# Minibinder design against a Bacillota 4Fe-4S Mo/W bis-MGD-type domain-containing protein

Target sequence: MKKEIICIVCPIGCRILAEGTKEEITSIEGFTCGRGKEYGTQEFLHPVRILTSTVKVDGEDRLVPVRSDRPIPKELLMDCMAEIRKTVVKAPVNTYDVIIPDVCGCGANIVATGCV

Starting binder: SNYSNMSDEKLDRFHKVEAVFTENLVEILQEVRAGKSKEEVLREVFKDVGKEIGEKLLDKMIKLLERVLDEGEGKVARAHALSNARLMAFFAQ

The predicted pose of the binder on its target:
Amino acid sequence: MKKEIICIVCPIGCRILAEGTKEEITSIEGFTCGRGKEYGTQEFLHPVRILTSTVKVDGEDRLVPVRSDRPIPKELLMDCMAEIRKTVVKAPVNTYDVIIPDVCGCGANIVATGCV
Amino acid sequence: SNYSNMSDEKLDRFHKVEAVFTENLVEILQEVRAGKSKEEVLREVFKDVGKEIGEKLLDKMIKLLERVLDEGEGKVARAHALSNARLMAFFAQ
């Protein structure tokens, strides 16, 4: 399989062409630096996404900002968002409290980034 | 935290837009980095949302998100955090 990946590590925007299988890259070209090569490799084999969102506070018209404490596999992103949307927390919440441990079984926690 | 004052309908709109933006942010940044207009990329991503919220509100939202992308400086986490806060305020009004 082949993919064209536009590098977003820096403003250059290298067009990376990667070929291979789900398990290994057989060819990767177009990067101009080591970070671009790493980005293209990760995006081809195991794309990950940063997640930020909010959760409701029980009995109140307030939301608490949350994020994943590590990147989440892209294929699980929407499932993780759905779990966050269903979650209601009780005050008090402190910054960095774990709101949802091991969300969707991916090894990332959803943690508070604000307090209530 | 000042995330109060949203009706259920406004909160639902915020969450739908947040999900669309989150799902597409890396691809948006890739397209913009490749030379496409921020406005064109965002309008394509949010075209179905535009049918639900109307053209006037969509136009304002797109302009807000263009600034989010500018201020995010190509960084996914920064753009996402900025968008979350600003979209929440946008739909709370």

All structures and outcomes here are computed predictions, and none has been measured experimentally.

## 1. R33V

The R33V variant, set against the starting design, is predicted to bind about equally well. In binder helix 1, R33 lies against target I6, I8, P11 and G13 and hydrogen-bonds to the I8 and C10 backbone. Valine reaches only I6, and the contacts do not explain why this costs so little. The starting design remains the incumbent.

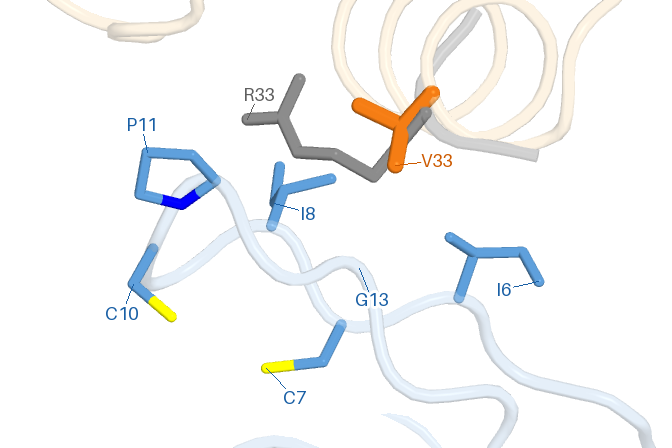
R33V near target I6, I8, C10, P11 and G13, with the old side chain gray, the new one orange and target residues blue. The close-ups each come from a single predicted structure, whose polar contacts are dashed; the text counts only contacts that most of the models share.

## 2. T22F

Scoring T22F suggests much poorer predicted binding. Binder T22, in helix 1, rests against target L77 and M81, whereas the mutant has no reliably modelled complex. Those neighbors are hydrophobic, but there is probably too little room for a ring. The swap is dropped.

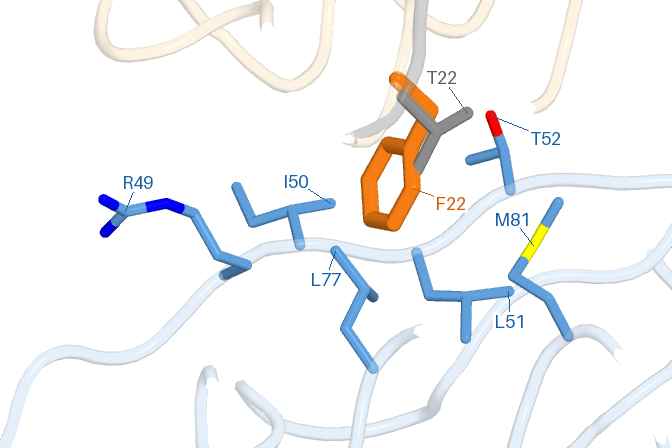
T22F laid onto the earlier design's pose, near target T52, L77 and M81.

## 3. G74I

If the binder is given G74I, it is expected to bind about as before. G74, in a binder loop, only grazes target I8, while isoleucine reaches target C10. The added nonpolar contact brings no apparent benefit, and glycine stays.

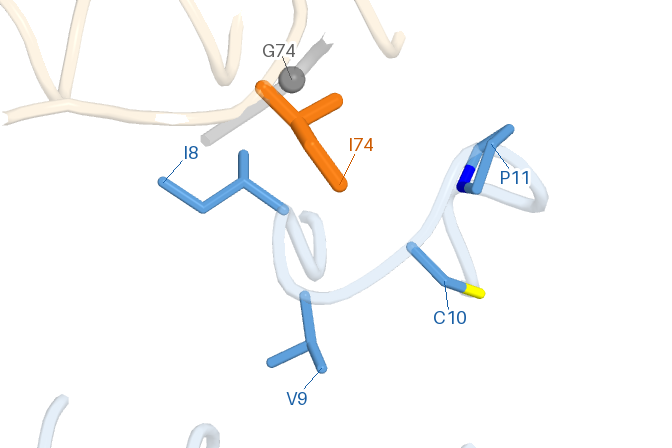
G74I beside target I8, V9, C10 and P11.

## 4. T22V

With T22V in place, the binder is predicted to outbind the incumbent. Valine keeps the contact with target L77, though not with M81. It replaces threonine's hydroxyl with a methyl at nearly the same size, which may suit the neighboring leucine better. This mutant becomes the incumbent.

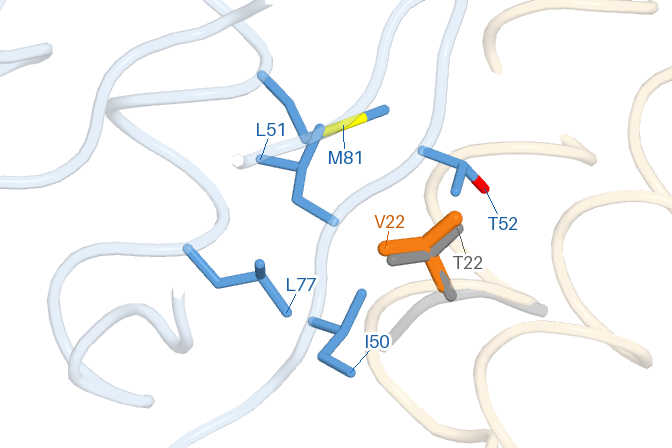
T22V near target T52, L77 and M81.

## 5. H15M

Relative to the incumbent, H15M makes a poorer binder in the model. H15, in binder helix 1, hydrogen-bonds to target T54 and R85. Methionine still leans on R85 but makes neither bond, a plausible cause of the decline. Binder F14 also leaves target T54, and binder H80 loses its hydrogen bond to the target I50 backbone. Histidine stays.

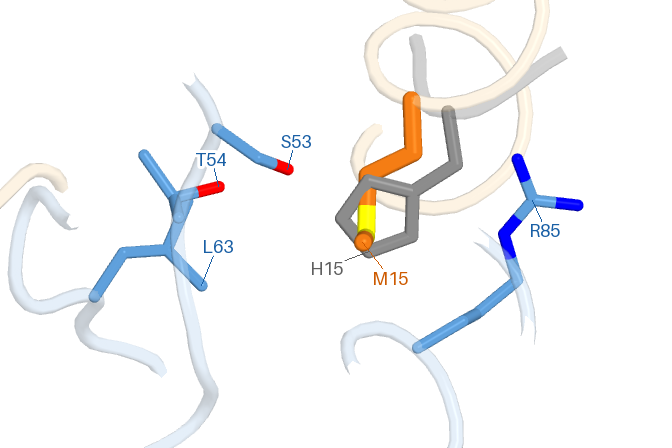
H15M near target S53, T54, L63 and R85.

## 6. V22D/M88H

Note on V22D/M88H: predicted binding goes up. Binder D22 still touches target L77 and adds hydrogen bonds to target T52, including its backbone, which valine's side chain cannot make. In helix 4, H88 only brushes target L63, where methionine sat against it.

Elsewhere, binder Y3 gains contact with target T54, and binder Y3 and N5 pair backbone to backbone with target L63 and D61, respectively. Binder H15 loses its hydrogen bond to target R85, and binder R33 and A34 slip off target G13 and I6. The new bonds may outweigh the losses, but neither swap can be credited alone. Both enter the incumbent.

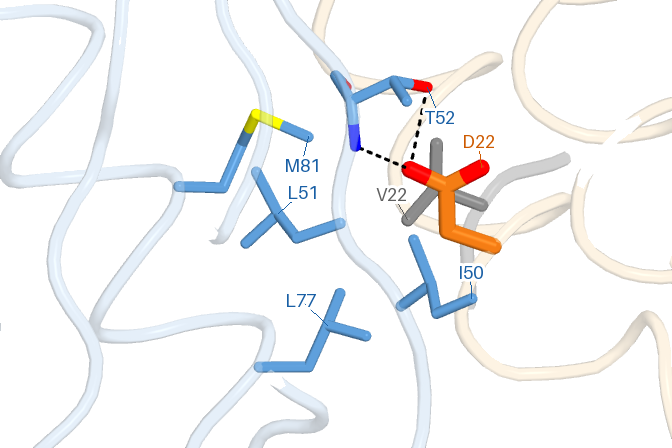
V22D near target I50, L51, T52 and L77.

## 7. V26P

The V26P variant, set against the incumbent, is a stronger predicted binder. In helix 1, valine touches target I8 and R49, and proline only R49. Binder D22 and E23 also lose contact with target L77 and M78, and binder E73 loses a salt bridge to target R35. These losses do not explain the gain, though proline might bend the helix into a better fit. P26 is carried forward.

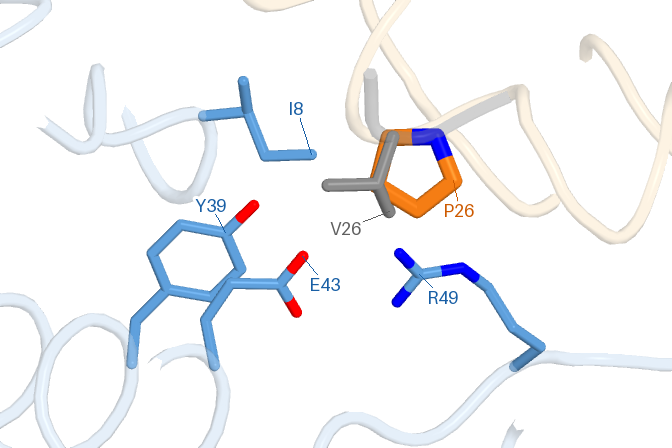
V26P near target I8, Y39, E43 and R49.

## 8. D22H/H80R

Scoring D22H/H80R suggests far weaker predicted binding. In the incumbent, binder D22 hydrogen-bonds to target T52, and H80 in helix 4 lies against target I50 and T52. The mutant yields no trustworthy pose. Larger side chains may crowd this patch, but their effects cannot be separated, and neither is kept.

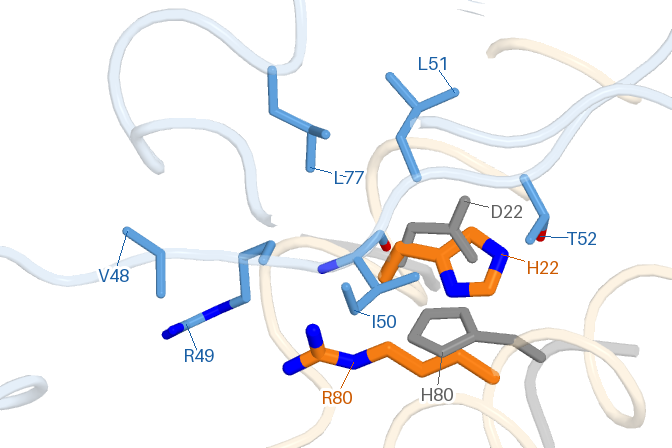
D22H/H80R near target R49, I50, T52 and L77.

## 9. Y3I

If the binder is given Y3I, it is predicted to bind worse. In the binder's N-terminal loop, isoleucine preserves the backbone bond to target L63 and the contacts with L63 and P65, but misses T54. Binder H80 also leaves target T52, while binder H15, E18 and D22 pick up target I84, M81 and L77, respectively. Tyrosine's broader ring probably covers this surface better, and it stays.

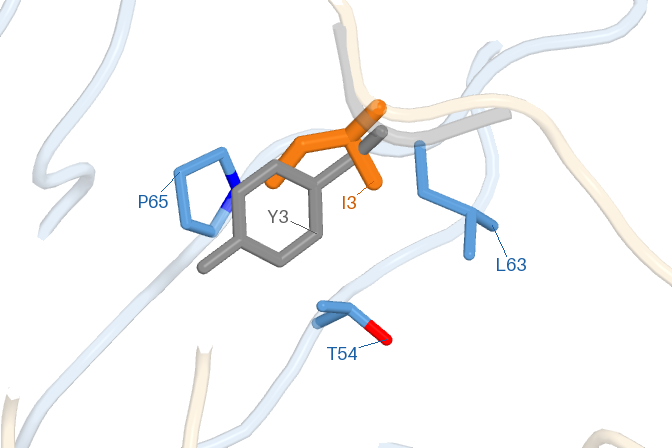
Y3I beside target T54, L63 and P65.

## 10. V20L/L29I

With V20L/L29I in place, the binder is predicted to fall far short of the incumbent. Both helix 1 positions keep their partners: 20 skims target M78, and 29 sits against target I8. However, binder E18 stops resting on target T52, and binder R33 on target I6 and I8. These conservative swaps may shift the helix, though which is responsible is unclear. Both are dropped.

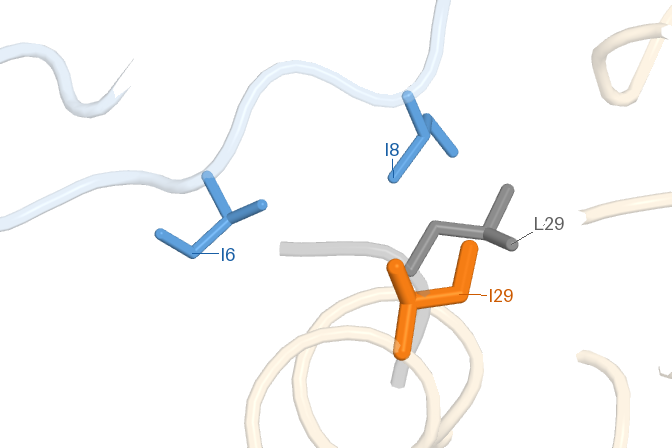
L29I beside target I6 and I8.

## 11. A34F

Relative to the incumbent, A34F makes a much poorer binder in the model. A34, in binder helix 1, has no lasting target contact, whereas phenylalanine reaches target I6 and R15. The added contacts do not account for the decline, although the ring may be hard to accommodate. Alanine stays.

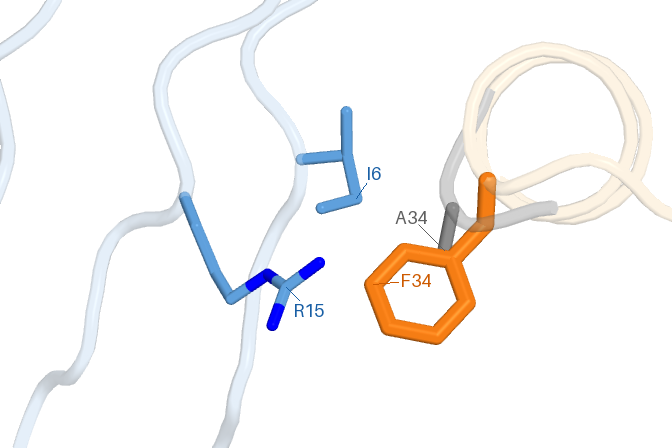
A34F beside target I6 and R15.

## 12. D8Q

Note on D8Q: predicted binding drops sharply. Early in binder helix 1, D8 forms salt bridges with target K56 and R85. Neutral glutamine only hydrogen-bonds to K56, and binder H15 also loses contact with R85. This basic patch appears to need a negative charge, so D8 stays.

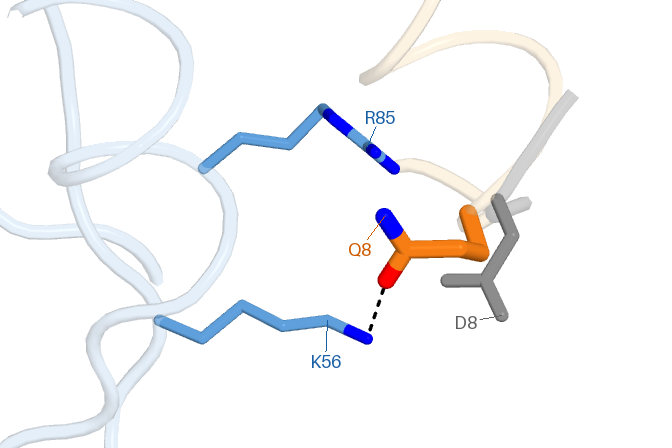
D8Q beside target K56 and R85.

## 13. E18D/L29F

The E18D/L29F variant, set against the incumbent, is a far weaker predicted binder. In helix 1, E18 rests on and hydrogen-bonds to target T52, while L29 meets target I8. The mutant cannot be placed confidently on the target. Aspartate may be too short, phenylalanine too bulky, or both, and the pair is discarded.

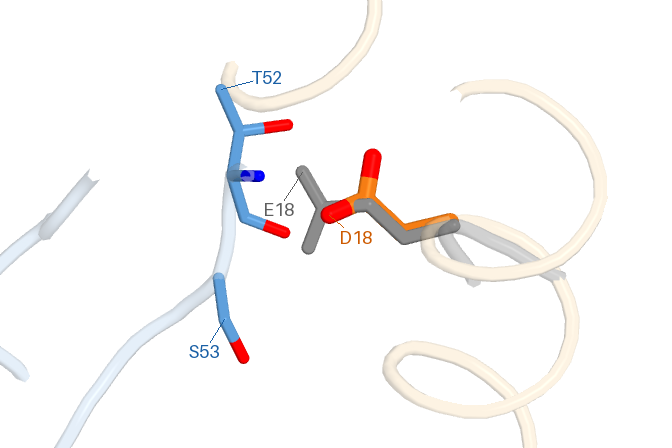
E18D laid onto the earlier design's pose, beside target T52 and S53.

## 14. D22T

Scoring D22T suggests poorer predicted binding. Restoring the binder's original threonine gives up the hydrogen bonds to target T52 and leaves only glancing contact with target R49, I50, T52 and L77. Binder H80 also loses T52. This single swap supports the idea that aspartate's hydrogen bonds are useful here, and D22 stays.

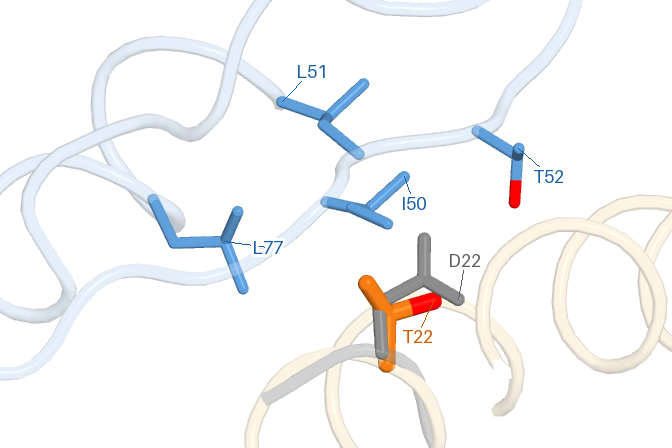
D22T near target I50, L51, T52 and L77.

## 15. H15L/E23K

If the binder is given H15L/E23K, it is expected to bind much worse. In the incumbent, H15 hydrogen-bonds to target T54 and lies against M81 and R85. Binder E23, also in helix 1, touches target K74 and L77 and bonds to R49 through its own backbone. No dependable pose emerges for the mutant. Leucine lacks histidine's polar ring, and lysine brings positive charge near target K74 and R49. Either could be responsible, and neither is kept.

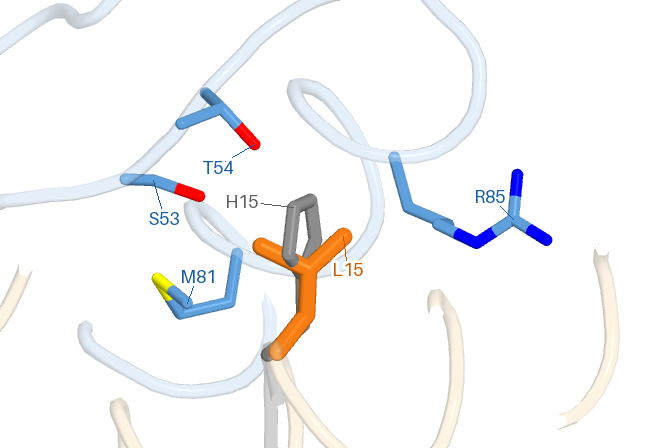
H15L laid onto the earlier design's pose, near target T54, M81 and R85.

## 16. H15D

With H15D in place, the binder is predicted to underperform the incumbent by a wide margin. No convincing complex is modelled, even though aspartate could in principle pair with target R85. The site seems to need histidine's combination of hydrogen bonding to target T54 and a ring to set against M81 and R85. H15 stays.

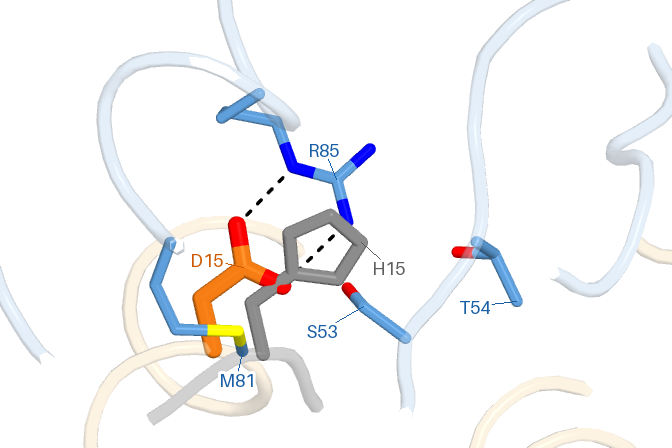
H15D near target S53, T54, M81 and R85.

## Best design and what the predictions favor

The best design is mutant 7, which carries T22D/V26P/M88H relative to the start. It is predicted to bind far better than the starting design, with a confidently modelled interface.

Final binder: SNYSNMSDEKLDRFHKVEAVFDENLPEILQEVRAGKSKEEVLREVFKDVGKEIGEKLLDKMIKLLERVLDEGEGKVARAHALSNARLHAFFAQ

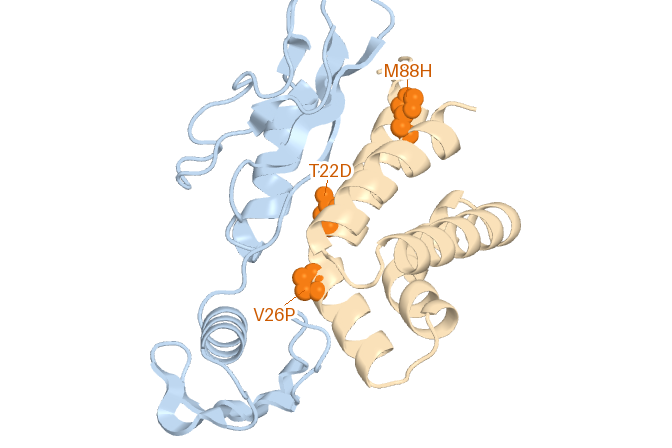
The final complex, with the target pale blue, the binder pale orange and side chains that differ from the start as orange spheres.

The predictions favor an interface carried mainly by binder helix 1. They favor an acid at binder 8 facing target K56 and R85, histidine at 15 for target T54, and a small side chain at 22, preferably aspartate bonding to target T52. Proline is favored over valine at 26, and tyrosine over isoleucine at 3, where it spans target T54, L63 and P65. Binder E18, E23, L29 and H80 are sensible to keep, though they were changed only in paired swaps.

Binder positions 33 and 74 tolerate the swaps tried. The predictions argue against phenylalanine at 22 or 34, neutralizing 8, and replacing H15 with methionine or aspartate. Against this target, well-placed polar groups appear to matter more than added hydrophobic contact.